Student: How does an antibody grip a helix that mixes small nonpolar side chains with both positive and negative charges? That is the problem posed by this site on the peptidase propeptide and YPEB domain-containing protein from Alphaproteobacteria.

Target: MKHLILAAPFVLLVATPALADDRPPTPDERVRIEAALRGEGYTSWGSIELDDNRVWEVDDAIDDEGKEWDLELDTQSLAISKKDD

Starting antibody Fv: VH: QVQLQQSGPRLVRPSQTLSLTCAISGDSVSSTTAAWSWIRQSPSRGLEWLGRTYYYSTWYNDYAVSVKSRITVNPDTSRNQFTLQLNSVTPEDTALYYCARLDYFSPGGRVGFVYWGQGTLVTVSS VL: QSALTQPASVSGSPGQSITISCTGTSSDVGFLNLVSWYQQHPDKAPKVLLYEVKRRLSGVSSRFSGSKSGNTASLTISGLQAEDQADYHCSSLASNNVWVFGGGTKLTVL

Folding the sequences together gives this model.
Amino acid sequence: MKHLILAAPFVLLVATPALADDRPPTPDERVRIEAALRGEGYTSWGSIELDDNRVWEVDDAIDDEGKEWDLELDTQSLAISKKDD
Amino acid sequence: QVQLQQSGPRLVRPSQTLSLTCAISGDSVSSTTAAWSWIRQSPSRGLEWLGRTYYYSTWYNDYAVSVKSRITVNPDTSRNQFTLQLNSVTPEDTALYYCARLDYFSPGGRVGFVYWGQGTLVTVSS
Amino acid sequence: QSALTQPASVSGSPGQSITISCTGTSSDVGFLNLVSWYQQHPDKAPKVLLYEVKRRLSGVSSRFSGSKSGNTASLTISGLQAEDQADYHCSSLASNNVWVFGGGTKLTVL
């Protein structure tokens, strides 16, 4: 739970509209995502974030050949939907 | 070493609320690497996961579909414990109730119910 | 009416190997490699043996091994010993974020 209080009365406070936020996975989500990554042969990875409720973004995933990838995983199936070096 | 100590009544009448407490030592209920679950066991249903609470930036709860309308699992950070409340019980809720710690992060992705309370046999009867 | 199907009982003699099956669906056992196995002696809480299908918890004997094919996971106990006589439970995290358990298997060591 997060409360933002803006306390600058003489500055136009541009409250950006609440957008669908990027967020880290919950513990259960992380367990599932990491199991999927290991199942695809990845040995390590950096950050994991849910991008705008659309996909899981996984940075710096290292495959079994040592090559680094940025991945997108489908939120339902956890299948890799995009893979960039 | 993590230990879980259960307490609560062993007899509950139908339609009442079953309330159990699980006190934690050796860890914090607000640990970001654990989830705190209730699991029950009966001869007819075997082991049955009921639900959990866990902390990750804020508090989350997840409940089994079969009990979701009747269950609440709450943390108590001041006493370092968590509780089960199961409303509107019937004799089919008679079971041995366990609290358990789900370990879900370590290097290597270890996931399992490693730490269990001693169990509380709850009878729902008139 | 457990979500996962296990045989009700199995038996073996000391020194033999036995295998306990755990069959689910593509939405649980077949979804990811998040299957765990627990040993439960009478009047005791379950004790985790394996997680992620085949990974042993520290301190668990290498006589316990696991595998999975499709929607069926298996626990194999080799070199069966008297103290292995217990109930064995499988569990899986289902795609709807709920943990499900098998009905349990009573292992008798003859």

Tutor: Every structure and binding outcome here is predicted from modeled complexes, not measured. Numbering is sequential along each chain; binder residues are marked heavy or light, and the rest are the target's.

Initially, heavy-chain tyrosines cover the stretch around P27, while light L32 and light L34 lie along the helix near R32. Heavy R52 forms a salt bridge with D28, and light E52 with R38.

Student: I can only afford variants that improve binding. Does heavy L102->S + heavy F105->A + light L32->G qualify?

Tutor: It doesn't; predicted binding goes down. Light L32 rests against R32 and A36, heavy F105 grazes V31 and E34, and heavy L102 has no stable contact. Lost nonpolar surface may be responsible, but the variant has no reliable placement to examine.

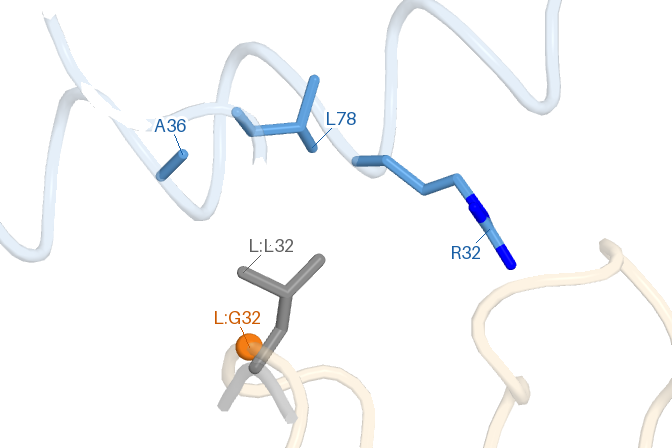
Light L32->G overlaid on the parent's pose near R32 and A36, with the old side chain gray, the new orange and target residues blue. In every panel, a dashed line is a polar contact in that particular model; the text goes by what most predictions agree on, which may be fewer bonds.

Student: Does light L34->R + light N97->F bind more tightly than the parent sequence?

Tutor: No, less tightly in the model, and its position is uncertain. Light L34 covers V31, R32 and A35, while light N97 hydrogen-bonds to D28 and R32. The new arginine might repel R32, and phenylalanine's side chain cannot make those bonds.

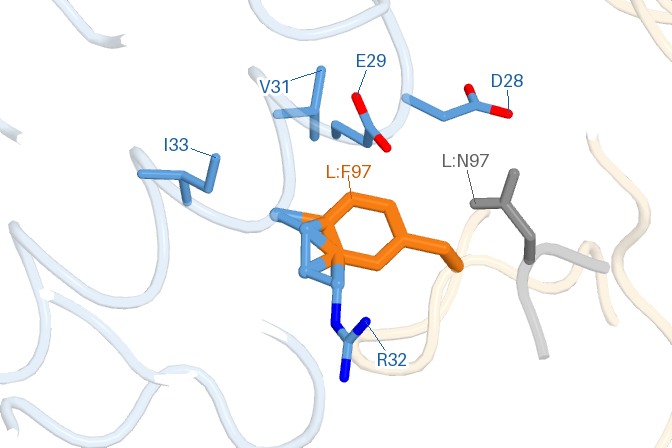
Light N97->F near target D28, V31 and R32.

Student: I'm curious whether light L34->A + light S95->G holds the target more firmly.

Tutor: No, less firmly by prediction, with no dependable pose. Alanine probably covers less of V31 and A35. Light S95 bonds to R32 through its backbone, which glycine retains but might make too mobile.

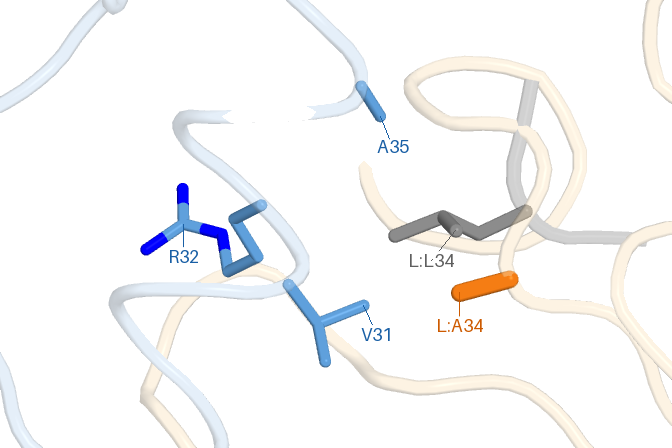
Light L34->A beside target V31, R32 and A35.

Student: What is your verdict on heavy Y56->L + heavy Y104->I: help, hindrance or neither?

Tutor: A predicted hindrance. Heavy Y56 meets P24 and P27, and heavy Y104 meets P27 and V31. Aromatic faces suit proline rings, so aliphatic replacements may fit poorly, though their contacts are unresolved.

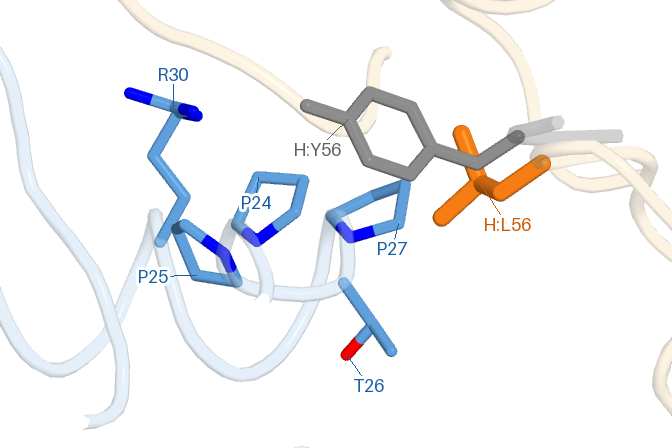
Heavy Y56->L overlaid on the parent's pose near target P24 through P27.

Student: Does light R55->N + light N96->S earn a place in my budget?

Tutor: It does; predicted binding rises greatly, and both changes enter the parent sequence. Light R55 puts a positive charge near R38, and light N96 only brushes R32. Neither replacement keeps a steady contact. Reduced repulsion may contribute, but neither change can be credited alone.

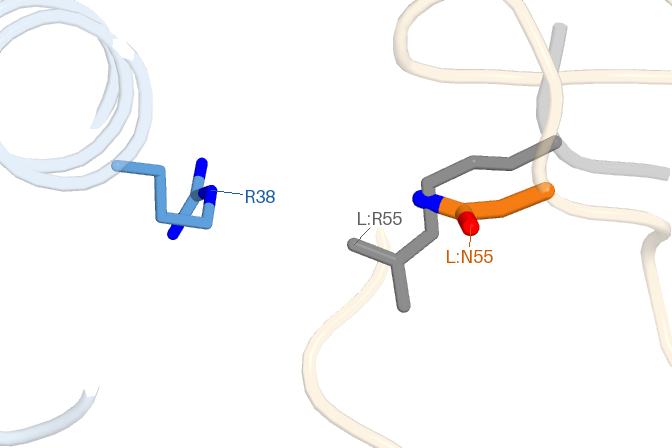
Light R55->N with target R38.

Student: Is light L32->M + light N97->S tighter than this new parent sequence?

Tutor: No, it is computed to be far weaker, without a trustworthy pose. Methionine is nonpolar but more flexible than the leucine lying on R32 and A36. Serine may be too short to preserve the hydrogen bond from light N97 to D28.

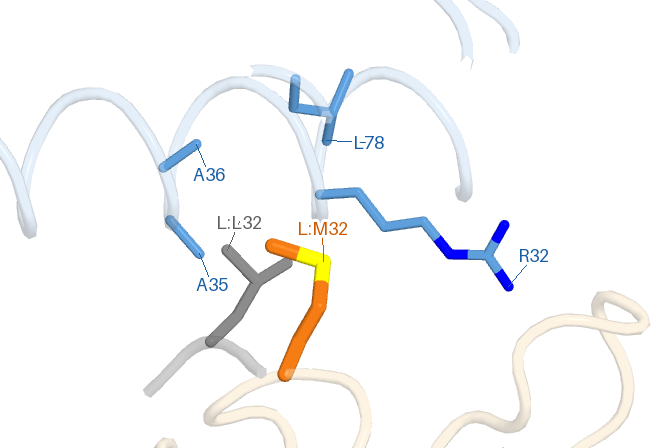
Light L32->M near target R32, A35 and A36.

Student: Would heavy Y60->H + heavy Y104->K leave the target more firmly bound?

Tutor: No, far less firmly, the model suggests. Heavy Y60 only skims T26, whereas heavy Y104 presses against P27 and V31. Lysine's charge plausibly suits that nonpolar patch poorly, but no clear arrangement emerges.

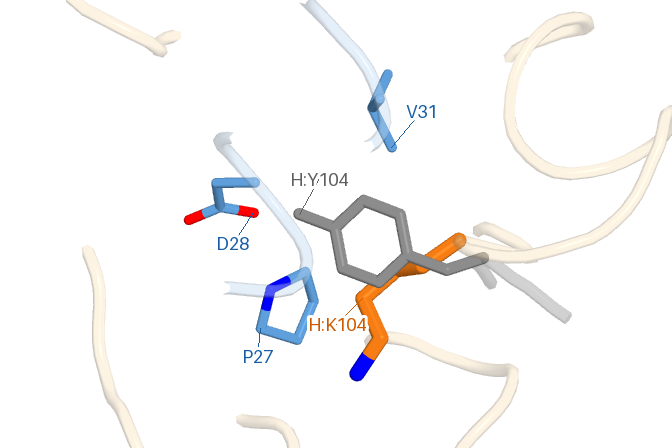
Heavy Y104->K with target P27, D28 and V31.

Student: Is light L34->Y + light E52->F a help, a hindrance or neither?

Tutor: A large predicted hindrance, with the docking left uncertain. Phenylalanine cannot replace the salt bridge from light E52 to R38, and tyrosine may crowd the spot where leucine fits against V31, R32 and A35.

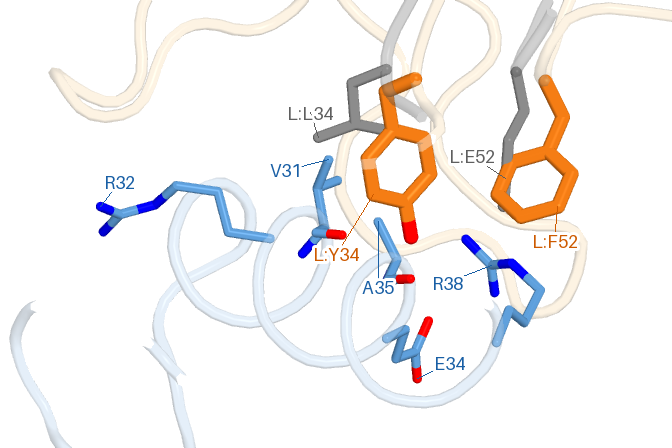
Light L34->Y + light E52->F overlaid on the parent's pose near target V31, A35 and R38.

Student: Does heavy Y54->L + light L34->D + light S95->Y qualify as an improvement?

Tutor: It doesn't; modeled binding falls sharply. Heavy Y54 lies against P27, and light S95 hardly reaches R32. Aspartate at light 34 would put a charge against nonpolar V31 and A35, a plausible cost, although the new contacts cannot be assigned.

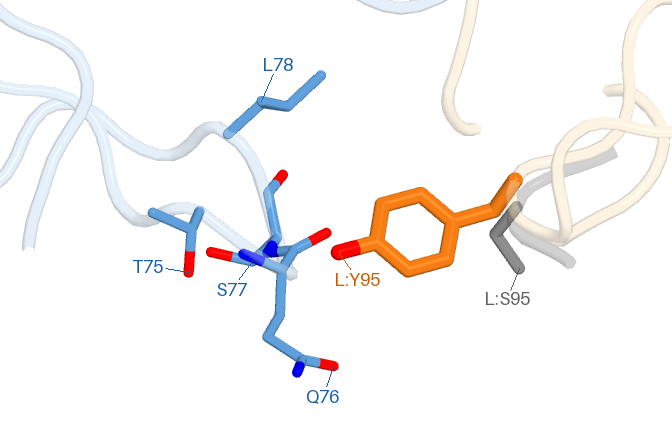
Light S95->Y overlaid on the parent's pose near target T75 through L78.

Student: Does heavy Y54->L + heavy F105->A + light N55->R bind more tightly?

Tutor: No, about as tightly by prediction, so the parent sequence stays. Heavy 54 goes from packing against P27 to grazing P27 and D28, heavy 105 loses its contact with R30, and light R55 again sits near R38. These contacts don't explain the tie, which cautions against blaming that repulsion too much.

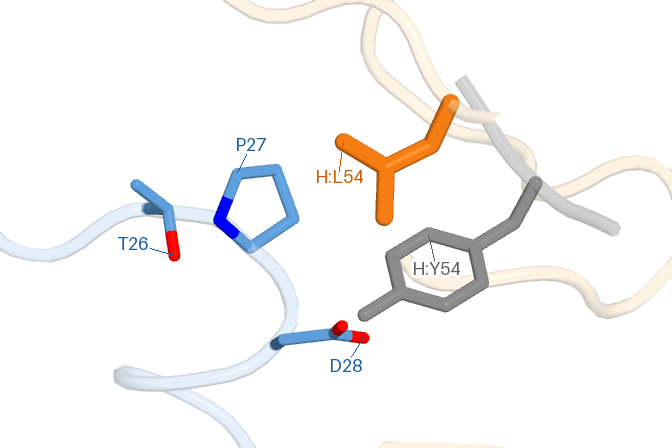
Heavy Y54->L with target T26, P27 and D28.

Student: I wonder whether heavy Y60->S + heavy F105->A + light L57->I gives a firmer hold.

Tutor: Yes, a firmer one in the model, and all three are carried forward. The faint touch of heavy Y60 on T26 and the packing of heavy F105 on R30 disappear, while light 57 has no lasting contact either way. Heavy R110 also comes near the like-charged R38. The contacts don't account for the gain.

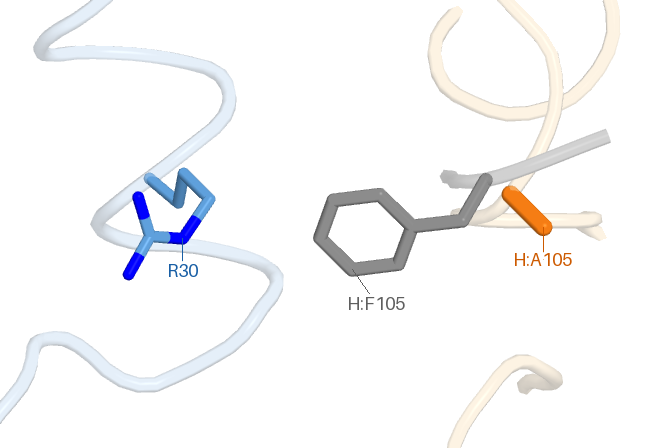
Heavy F105->A with target R30.

Student: What's the verdict on heavy S60->Y + heavy R110->I?

Tutor: A major hindrance, as computed. The restored tyrosine packs against T26, and isoleucine trades proximity to R38 for contact with V31. Both look attractive chemically, so added contacts alone are a poor guide here.

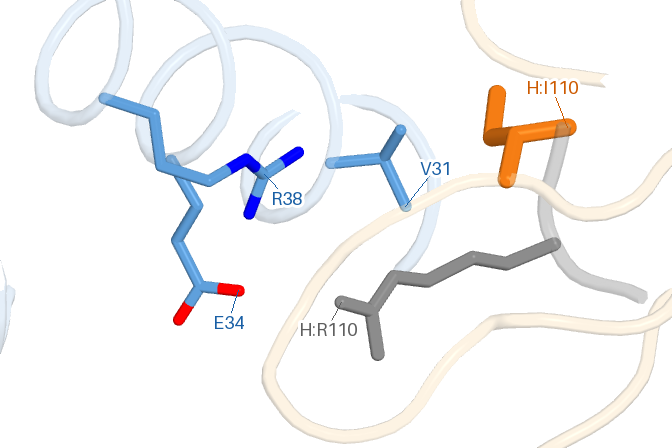
Heavy R110->I with target V31, E34 and R38.

Student: Is heavy Y56->M + heavy R110->D worth my budget?

Tutor: It isn't; expected binding drops steeply. Heavy Y56 hydrogen-bonds to the P25 backbone and covers T26 and P27. Methionine touches P24 through T26 without that bond, and aspartate finds no steady partner, even in R38. The binder shifts, gaining contacts with P27, R30 and S44, but heavy Y104 stops packing against D28 and V31, and light L32 leaves A36. That disruption may outweigh the gains.

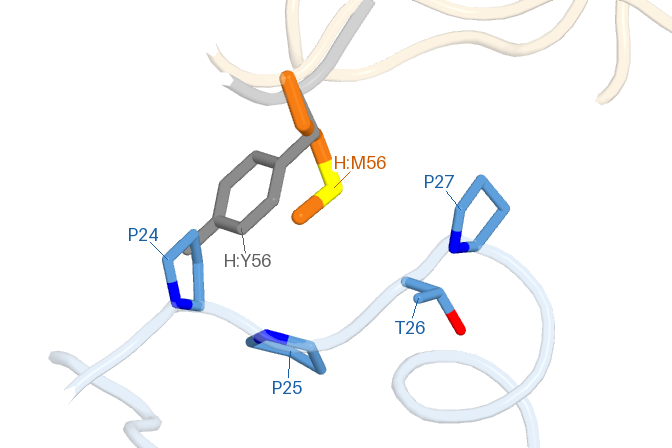
Heavy Y56->M near target P24 through P27, with the old binder overlaid on the new pose.

Student: Does light L32->E + light L34->Y bind more tightly than the parent sequence?

Tutor: No, far less tightly by prediction, with no settled pose. Glutamate could in principle pair with R32, but the two leucines cover V31, R32, A35 and A36, a surface that seems to prefer compact nonpolar partners.

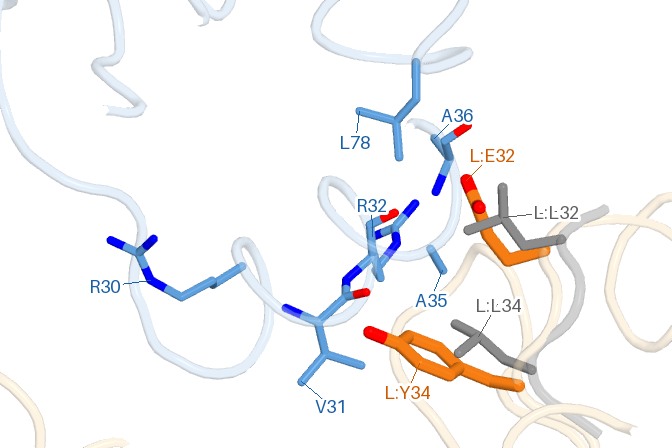
Light L32->E + light L34->Y overlaid on the parent's pose near target V31, R32, A35 and A36.

Student: Is the target held more firmly with heavy Y56->L + heavy R110->V?

Tutor: No, much less firmly in the model. Leucine keeps T26 but loses P27 and the P25 hydrogen bond. Valine removes the charge near R38 and makes no stable contact, while heavy V111 gains packing on V31 and light N97 on R32. Losing tyrosine may be the cost, but every variant replacing heavy R110 also fares badly.

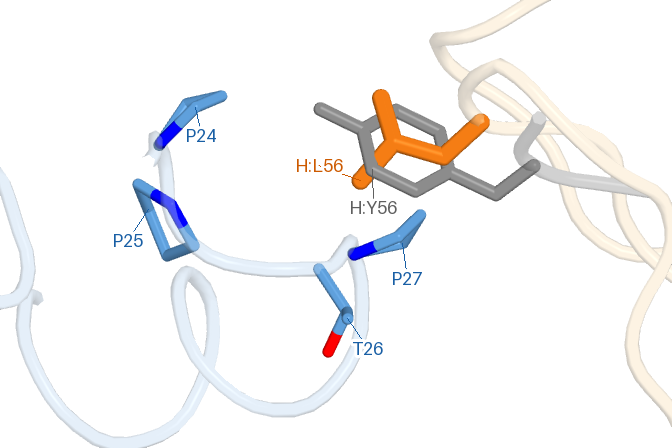
Heavy Y56->L with target P24 through P27.

Student: Does heavy P107->G + heavy V114->Q help, hinder or do neither?

Tutor: It is predicted to help, and both changes are kept. Neither position steadily touches the target before or after. An effect on the shape or flexibility of their loop, CDR-H3, is possible, but the contacts offer no explanation.

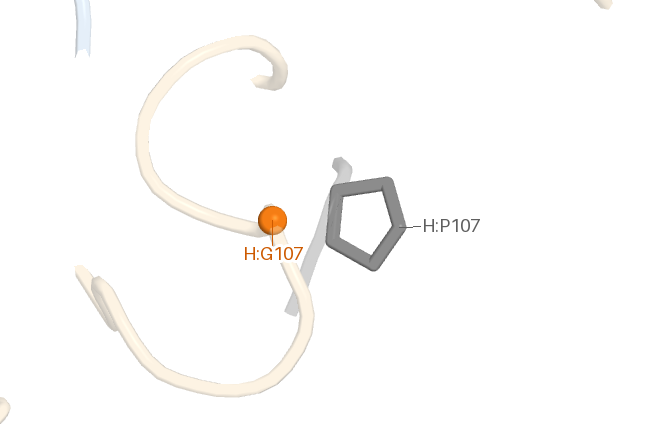
Heavy P107->G, with no target residue close enough to draw.

Student: Which design comes out best overall?

Tutor: The one combining heavy Y60->S + heavy F105->A + heavy P107->G + heavy V114->Q + light R55->N + light L57->I + light N96->S. Its predicted binding is far better than the start's, and its interface is modeled with confidence.

Final sequence: VH: QVQLQQSGPRLVRPSQTLSLTCAISGDSVSSTTAAWSWIRQSPSRGLEWLGRTYYYSTWSNDYAVSVKSRITVNPDTSRNQFTLQLNSVTPEDTALYYCARLDYASGGGRVGFQYWGQGTLVTVSS VL: QSALTQPASVSGSPGQSITISCTGTSSDVGFLNLVSWYQQHPDKAPKVLLYEVKNRISGVSSRFSGSKSGNTASLTISGLQAEDQADYHCSSLASSNVWVFGGGTKLTVL

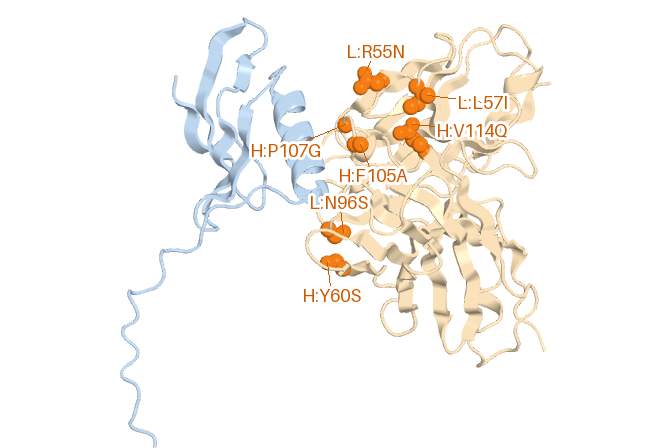
The final complex, with the target pale blue, the binder pale orange and side chains that differ from the start as orange spheres.

Student: So what does this target want from a binder?

Tutor: The predictions favor tyrosines at heavy 56 and heavy 104 around P27, with the latter also covering V31 and hydrogen-bonding to D28. They favor leucines at light 32 and light 34 along the helix. The charges get specific partners: heavy R52 for D28, light E52 for R38, and light N97 hydrogen-bonding to both D28 and R32.

They disfavor variants that shrink, enlarge or charge those leucines, replace those tyrosines, or remove the light-chain polar partners. They also support keeping heavy R110, which ends up packed against R38 despite the like charge. Because the changes come in groups, these individual preferences remain inferences. The predicted gains come from changing peripheral positions while leaving the central residues intact.